# Side-chain recognition between a minibinder and the toxin VapC

The target was the toxin VapC from Sulfolobaceae: MKRDLKGSLAIDSGVIISILHGEYDEIFRNIREGKIEPIINIINLIEVYYVLCKHKGWEKATNIIKNLINSNYFKIVYVNDMIVEEISKCKCEYPISLGDCASIATARANKTKAIFRREKELEGLNLDEIILI

The starting design was a 68-residue minibinder: MERVRRLRRFLRRLKRLPLSERRKYAEEFYDAHFDDDDDDDGGISLEFIYFILVRSLLNNGDFDLDVL

In silico complex, binder last:
Amino acid sequence: MKRDLKGSLAIDSGVIISILHGEYDEIFRNIREGKIEPIINIINLIEVYYVLCKHKGWEKATNIIKNLINSNYFKIVYVNDMIVEEISKCKCEYPISLGDCASIATARANKTKAIFRREKELEGLNLDEIILI
Amino acid sequence: MERVRRLRRFLRRLKRLPLSERRKYAEEFYDAHFDDDDDDDGGISLEFIYFILVRSLLNNGDFDLDVL
Repeated sequence: MKRDLKGSLAIDSGVIISILHGEYDEIFRNIREGKIEPIINIINLIEVYYVLCKHKGWEKATNIIKNLINSNYFKIVYVNDMIVEEISKCKCEYPISLGDCASIATARANKTKAIFRREKELEGLNLDEIILI
Repeated sequence: MERVRRLRRFLRRLKRLPLSERRKYAEEFYDAHFDDDDDDDGGISLEFIYFILVRSLLNNGDFDLDVL
């Protein structure tokens, strides 16, 4: 995909994990150059953490997560009252995971869009906040 | 295996350098060893690990090598 993504964007855990494995080099380069300002909800970071834990063990996963945070390439955001409401609304309306809803809620709260890997469940939603890559 | 050991040696040396020399040394290492987009043998991108560790060191003055 040669989409020219830029600006503040929420990033789903599947995309983060893919970047970790060497996919989406253009996106990560744009993050490094400041052209993309990625936002990760703490819920999505938890997903990355446990995936890493299952594959690399607790200690390596913890060290990767700490360095990811300390690099400041990604802005970490948390769950406030507005995010609680938006996640819940998303789960009420759509048959997608809690983590997917956290990324959408984060995008809505920041008046931007959320980047996801292309999946059938997401293609059928026709949500303006979703970018499938 | 050799790429992981090379990266680990580089990171150890980077940590010992004066702060003023770290950025240039890191850039020279990157240019020498990351010209190709070769995937590593462990699934985790060594290029991604390079960037988060170098940036973490420059931001905080330290990092943990046990990510490799």

The site on VapC was mostly helical. It combined a hydrophobic patch around I19, L20 and F28 with a more polar stretch from K56 to Y73, where asparagines and lysines lay among I64 and L68. The binder laid its third helix across these surfaces, and the loops before and after that helix also reached the target.

All structures and binding changes described here were predicted by computation, and none was observed experimentally. Each design was made from and compared with the current lead, the best design up to that point.

## Design 1: S56I

S56I left predicted affinity about unchanged, and the starting design remained the lead. The binder's S56, in the third helix, had hydrogen-bonded to target N67 and rested against N70. Isoleucine gave up the hydrogen bond but touched target N67, N70 and S71, so the wider contact may have offset the polar loss.

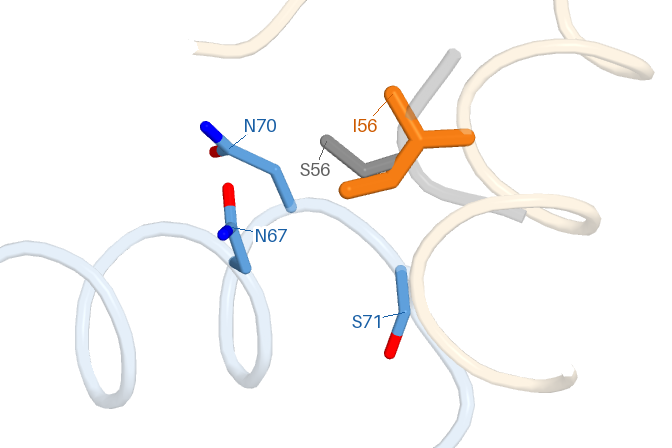
S56I beside target N67, N70 and S71, with the old side chain gray, the new one orange and target residues blue. The close-ups each come from a single predicted structure, whose polar contacts are dashed; the text goes by what most predictions agree on, which may be fewer bonds.

## Design 2: F48M

Predicted affinity decreased with F48M. Methionine met the same target residues as phenylalanine, I19, L20 and F28, but further along the helix, binder F51 lost contact with target Y73, and binder I52 with target S71. A rigid ring probably seated the helix on this hydrophobic patch better than a flexible chain did.

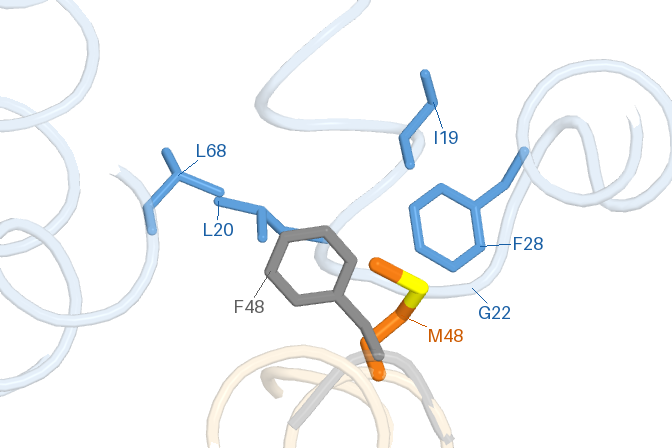
F48M among target I19, L20, G22, F28 and L68.

## Design 3: L53M

L53M gave a large predicted gain and became the current lead. Both side chains lay against target N67, and the differences appeared nearby. Binder I49 reached target I64, and binder S56 formed side-chain and backbone hydrogen bonds with target N70. Meanwhile, binder I52 left target N67 and S71, and binder N60 lost its bond to the target N70 backbone. Unbranched methionine may have let the helix settle differently.

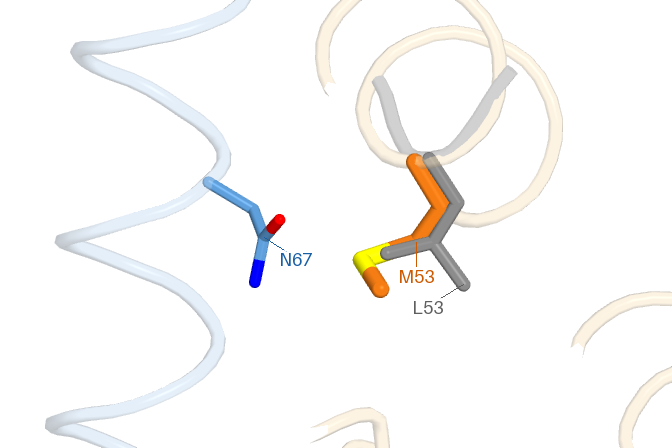
L53M next to target N67.

## Design 4: V67A

V67A made a much poorer predicted binder. In the binder's C-terminal loop, valine had touched target N63 and I64. Alanine lay instead by target E59, K60 and N63, and binder S56 lost its hydrogen bonds to target N70. A methyl group was probably too small to hold the tail against the target's hydrophobic I64.

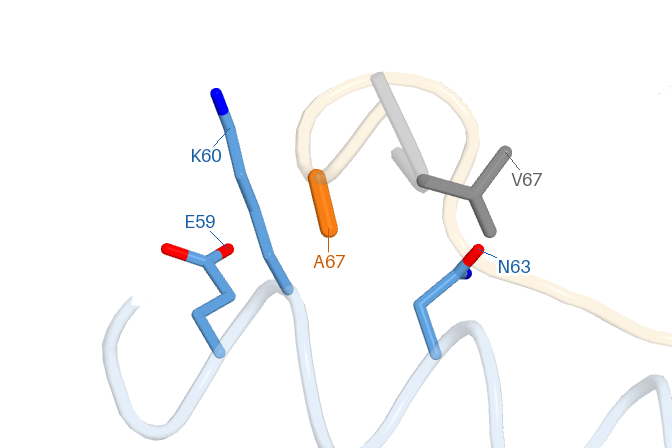
V67A near target E59, K60 and N63, with the old binder laid onto the new pose.

## Design 5: D40Y

Predicted affinity increased with D40Y, which joined L53M in the current lead. The aspartate, in the loop before the third helix, had made no stable target contact, and tyrosine only grazed target H21 and G22. Its neighbors gained more: the backbones of binder D41 and G42 hydrogen-bonded to target K56 and H55, respectively, and binder I44 reached target L52. The benefit therefore seemed to come from a repositioned loop.

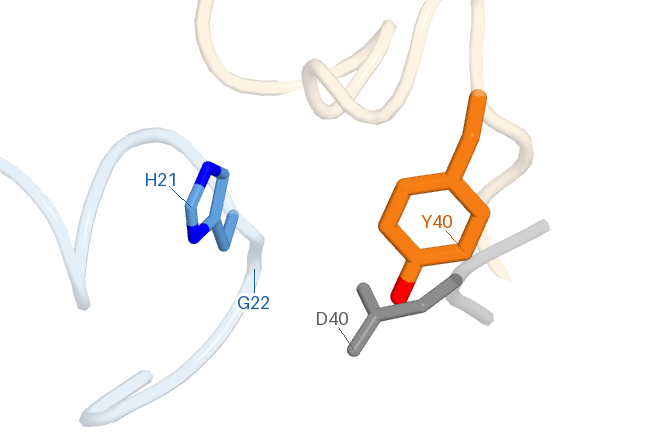
D40Y near target H21 and G22, with the old binder laid onto the new pose.

## Design 6: V67A

On the lead that now carried Y40, V67A again caused a large predicted loss. The binder's tail lost its contact with target I64 and a backbone hydrogen bond to target K56, leaving alanine against K60 and N63. The loop contacts gained with D40Y also vanished. Separation from target I64 in both backgrounds supported a role for valine as a hydrophobic anchor.

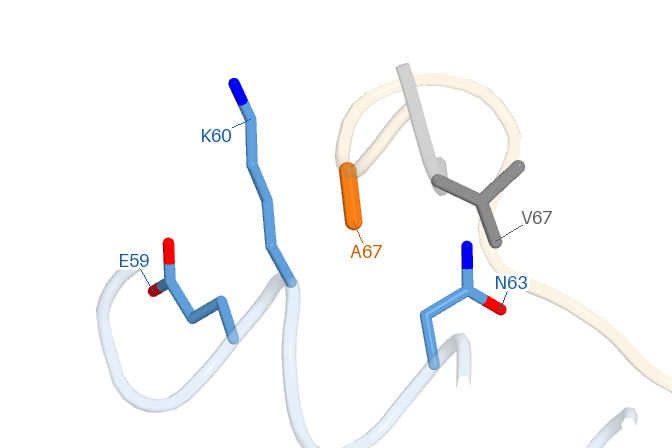
V67A in the Y40 background near target E59, K60 and N63, with the old binder laid onto the new pose.

## Design 7: I44S

I44S was computed to be strongly unfavorable. The binder's I44, just ahead of the third helix, had nestled among target L20, L52, H55 and K56. The serine variant could not be placed reliably on the target, so its contacts were unknown. A small polar group presumably could not replace isoleucine against the leucines and the aliphatic part of the lysine.

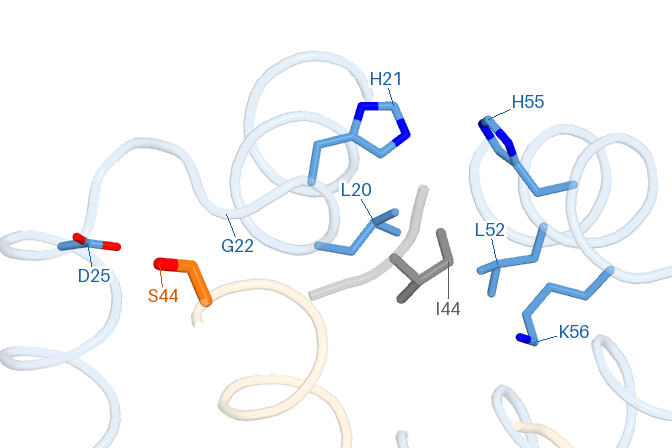
I44S laid onto the earlier design's pose, with target L20, H21, G22, D25, L52, H55 and K56.

## Design 8: S56I

Predicted affinity was much lower when S56I was made in the current lead. Isoleucine touched target N67, N70 and S71 as before, but it now replaced a serine that hydrogen-bonded to N70 as well as N67. Binder D41 also lost its salt bridge to target K56, and binder G42 its bond to target H55. A substitution tolerated at the start apparently no longer suited the adjusted interface.

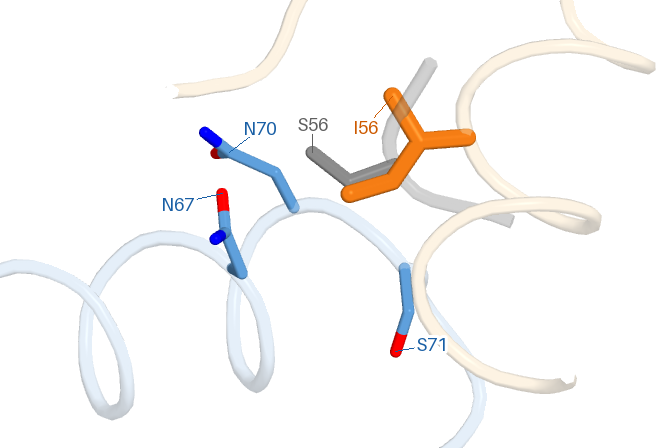
S56I in the Y40 and M53 background, beside target N67, N70 and S71.

## Design 9: I52V

I52V made little difference to predicted affinity and was not carried forward. From the binder's third helix, valine still touched target N67 and L68 but no longer reached Y73. The shorter branched side chain seemed to preserve the packing that mattered here.

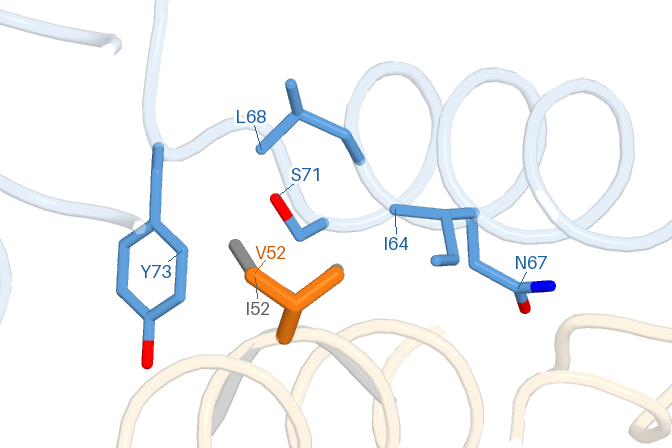
I52V among target I64, N67, L68, S71 and Y73.

## Design 10: N59V

With N59V, predicted affinity decreased sharply. At the end of the binder's third helix, asparagine had hydrogen-bonded to the target backbone at N70 and S71. Valine, which has no polar side-chain atoms, only brushed target N70, S71 and N72. This exposed stretch of backbone probably needed a hydrogen-bonding partner.

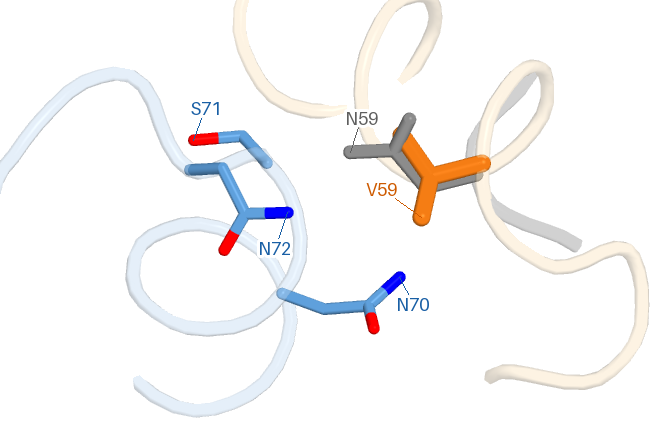
N59V beside target N70, S71 and N72.

## Design 11: R55H

The R55H design was a poorer predicted binder. At this helix position, histidine kept arginine's contacts with target S71 and Y73, including the hydrogen bond to Y73, so the local contacts did not explain the result. Farther away, binder D41 and G42 lost their bonds to target K56 and H55.

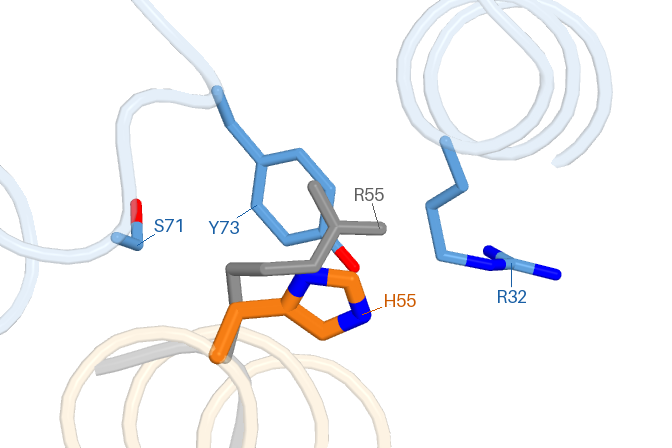
R55H with target R32, S71 and Y73.

## Design 12: F63S

F63S was computed to be roughly neutral, and the lead stood. In the binder's C-terminal loop, phenylalanine had lain across target K66, N67 and N70. Serine instead hydrogen-bonded to N67, and binder D64 gained a bond to target N63. These polar contacts may have compensated for losing both the ring and the bonds between binder S56 and target N70.

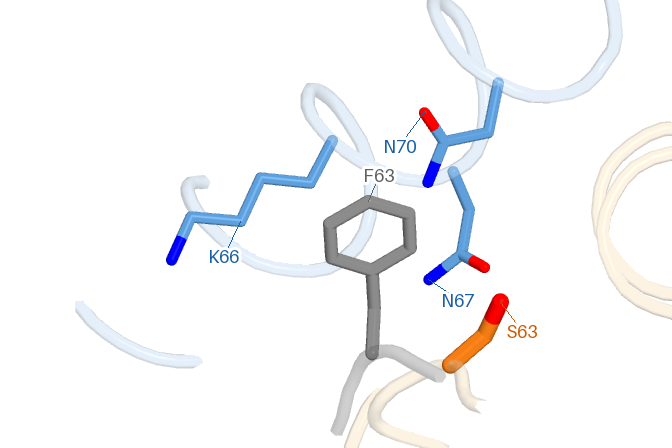
F63S beside target K66, N67 and N70.

## Design 13: S56L

S56L brought a large predicted loss. Like isoleucine, leucine touched target N67, N70 and S71 without serine's hydrogen bonds. Binder I49 came away from target I64, and binder G42 and I44 from target H55. In this lead, a bulky nonpolar residue at position 56 appeared to disturb the fit well beyond its own surroundings.

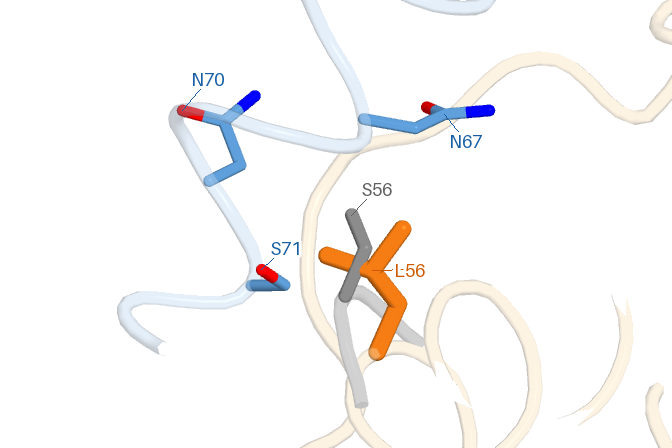
S56L beside target N67, N70 and S71.

## Design 14: G61V

Predicted affinity was far lower with G61V. The binder's glycine, in the loop after the third helix, had only skimmed target N70. Valine made fuller contact there, but binder G42 lost its bond to target H55, and binder I44 left target L52 and H55. Glycine may have allowed a backbone shape that a branched residue could not readily adopt.

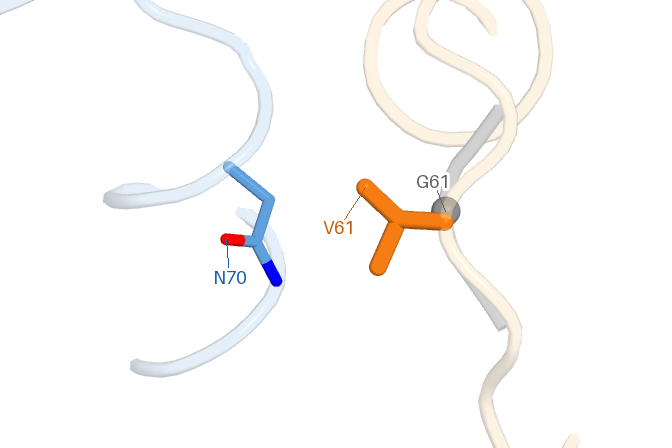
G61V next to target N70.

## Design 15: D66E

D66E was computed to be highly unfavorable. The aspartate in the binder's tail had rested against target K60 and made a backbone hydrogen bond to target N63, despite the nearby negative charge of target E59. Glutamate kept only marginal contact with these residues, and binder G42 and I44 lost contacts too. Since the charge was unchanged, the extra length was the likelier cause.

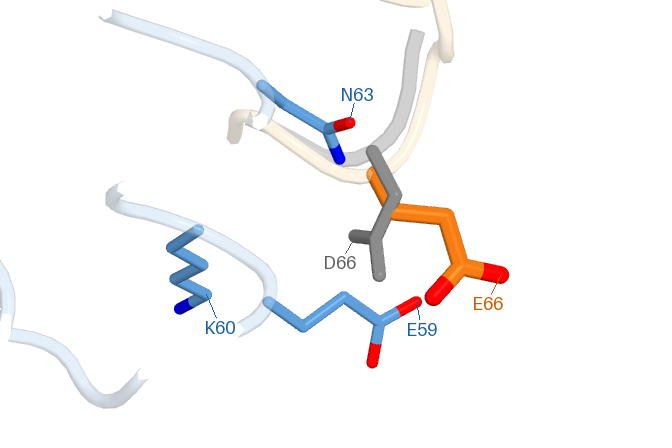
D66E near target E59, K60 and N63.

## Design 16: G61P

G61P produced a much poorer predicted binder. Proline lacked even glycine's slight contact with target N70. Binder D41 lost its backbone bond to target K56, and binder I52 its contact with target Y73. Proline and valine both restrict the backbone, which suggested that this loop position relied on glycine's conformational freedom.

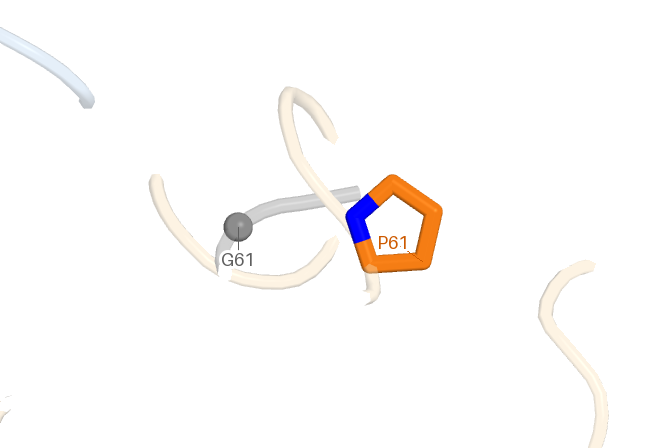
G61P with the old binder laid onto the new pose and no target residue close enough to be drawn.

## Design 17: F51L

Predicted affinity decreased greatly with F51L. From the third helix, leucine retained phenylalanine's contacts with target F28 and R32 and added Y73. Binder Y40 settled against target H21 and G22, but the backbone bonds from binder D41 and G42 were lost. The new contacts did not compensate, perhaps because a flat aromatic face better suited the target's phenylalanine and arginine.

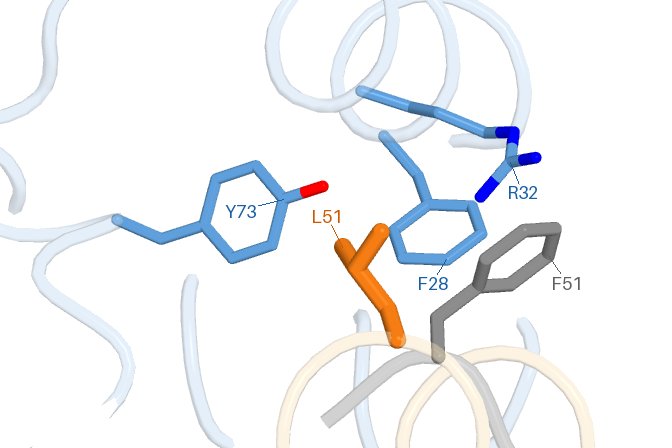
F51L with target F28, R32 and Y73.

## Design 18: D66Y

D66Y led to a large predicted loss. It removed the binder's negative charge near target E59, but tyrosine lost the contact with target K60 and only grazed N63, whose hydrogen bond passed to the backbone of binder L65. Binder G42 and I44 again lost contacts. As with glutamate, a larger side chain seemed to fit the tail poorly.

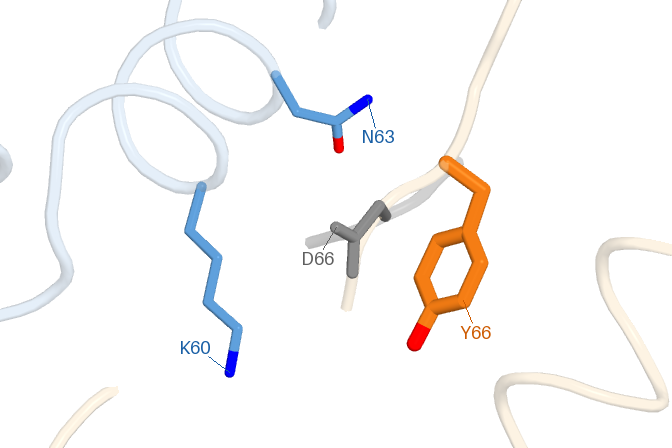
D66Y near target K60 and N63.

## Design 19: F63T

Predicted affinity stayed about the same with F63T, which was not kept. Threonine touched and hydrogen-bonded to target N67 in place of the ring's broader contact with K66, N67 and N70. As with F63S, binder S56 lost its bonds to target N70 without a predicted penalty, so those bonds alone probably did not explain the sensitivity of position 56.

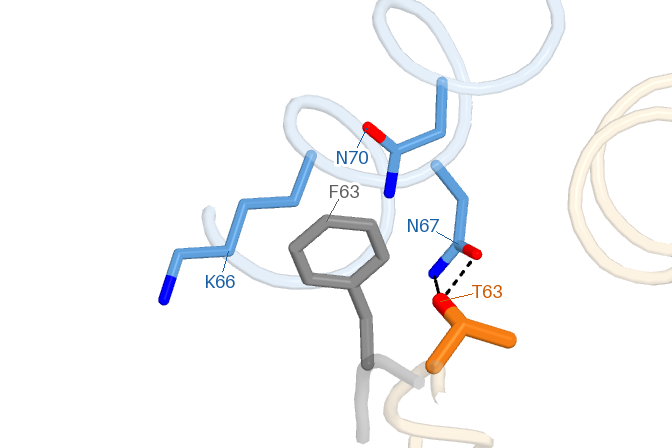
F63T beside target K66, N67 and N70.

## The final design: D40Y and L53M

The best design overall carried D40Y and L53M, had a confidently modelled interface, and was a far better predicted binder than the start.

Its sequence was: MERVRRLRRFLRRLKRLPLSERRKYAEEFYDAHFDDDDDYDGGISLEFIYFIMVRSLLNNGDFDLDVL

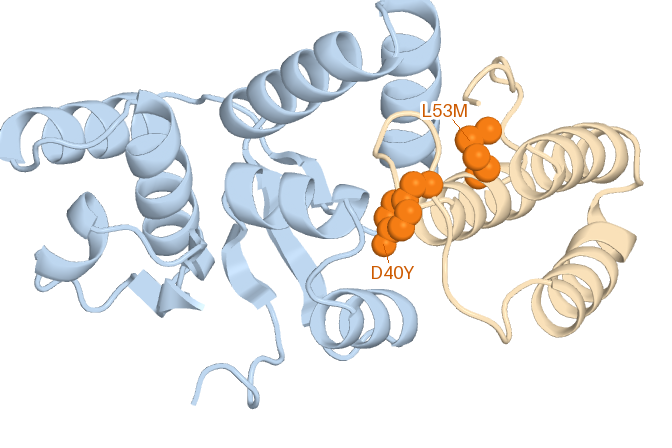
The final complex, with the target pale blue, the binder pale orange, and the D40Y and L53M side chains as orange spheres.

## What VapC wants from a binder

The predictions favored a helix with hydrophobic anchors at one end and hydrogen-bonding residues at the other. Aromatic F48 and F51 of the binder covered target I19, L20, F28 and R32, while isoleucine or valine at binder position 52 served against target L68. Methionine was preferred to leucine at binder position 53, and arginine to histidine at 55. The binder's small polar S56 and the amide of its N59 suited target N67, N70 and S71.

In the flanking loops, the predictions favored binder I44 against target L20 and L52, binder V67 against target I64, and tyrosine over aspartate at binder position 40. Flexible G61 and compact D66 were preferred in the binder's tail, whereas position 63 accepted phenylalanine, serine or threonine.

The substitutions to avoid, by these predictions, were those that shrank the binder's loop anchors at 44 and 67, removed the rings at 48 and 51, put nonpolar bulk at 56 or 59, stiffened 61 or enlarged 66. Many predicted losses also loosened binder residues 41 to 44 from target L52, H55 and K56, even from a distance, suggesting that the helix and both loops needed to fit together.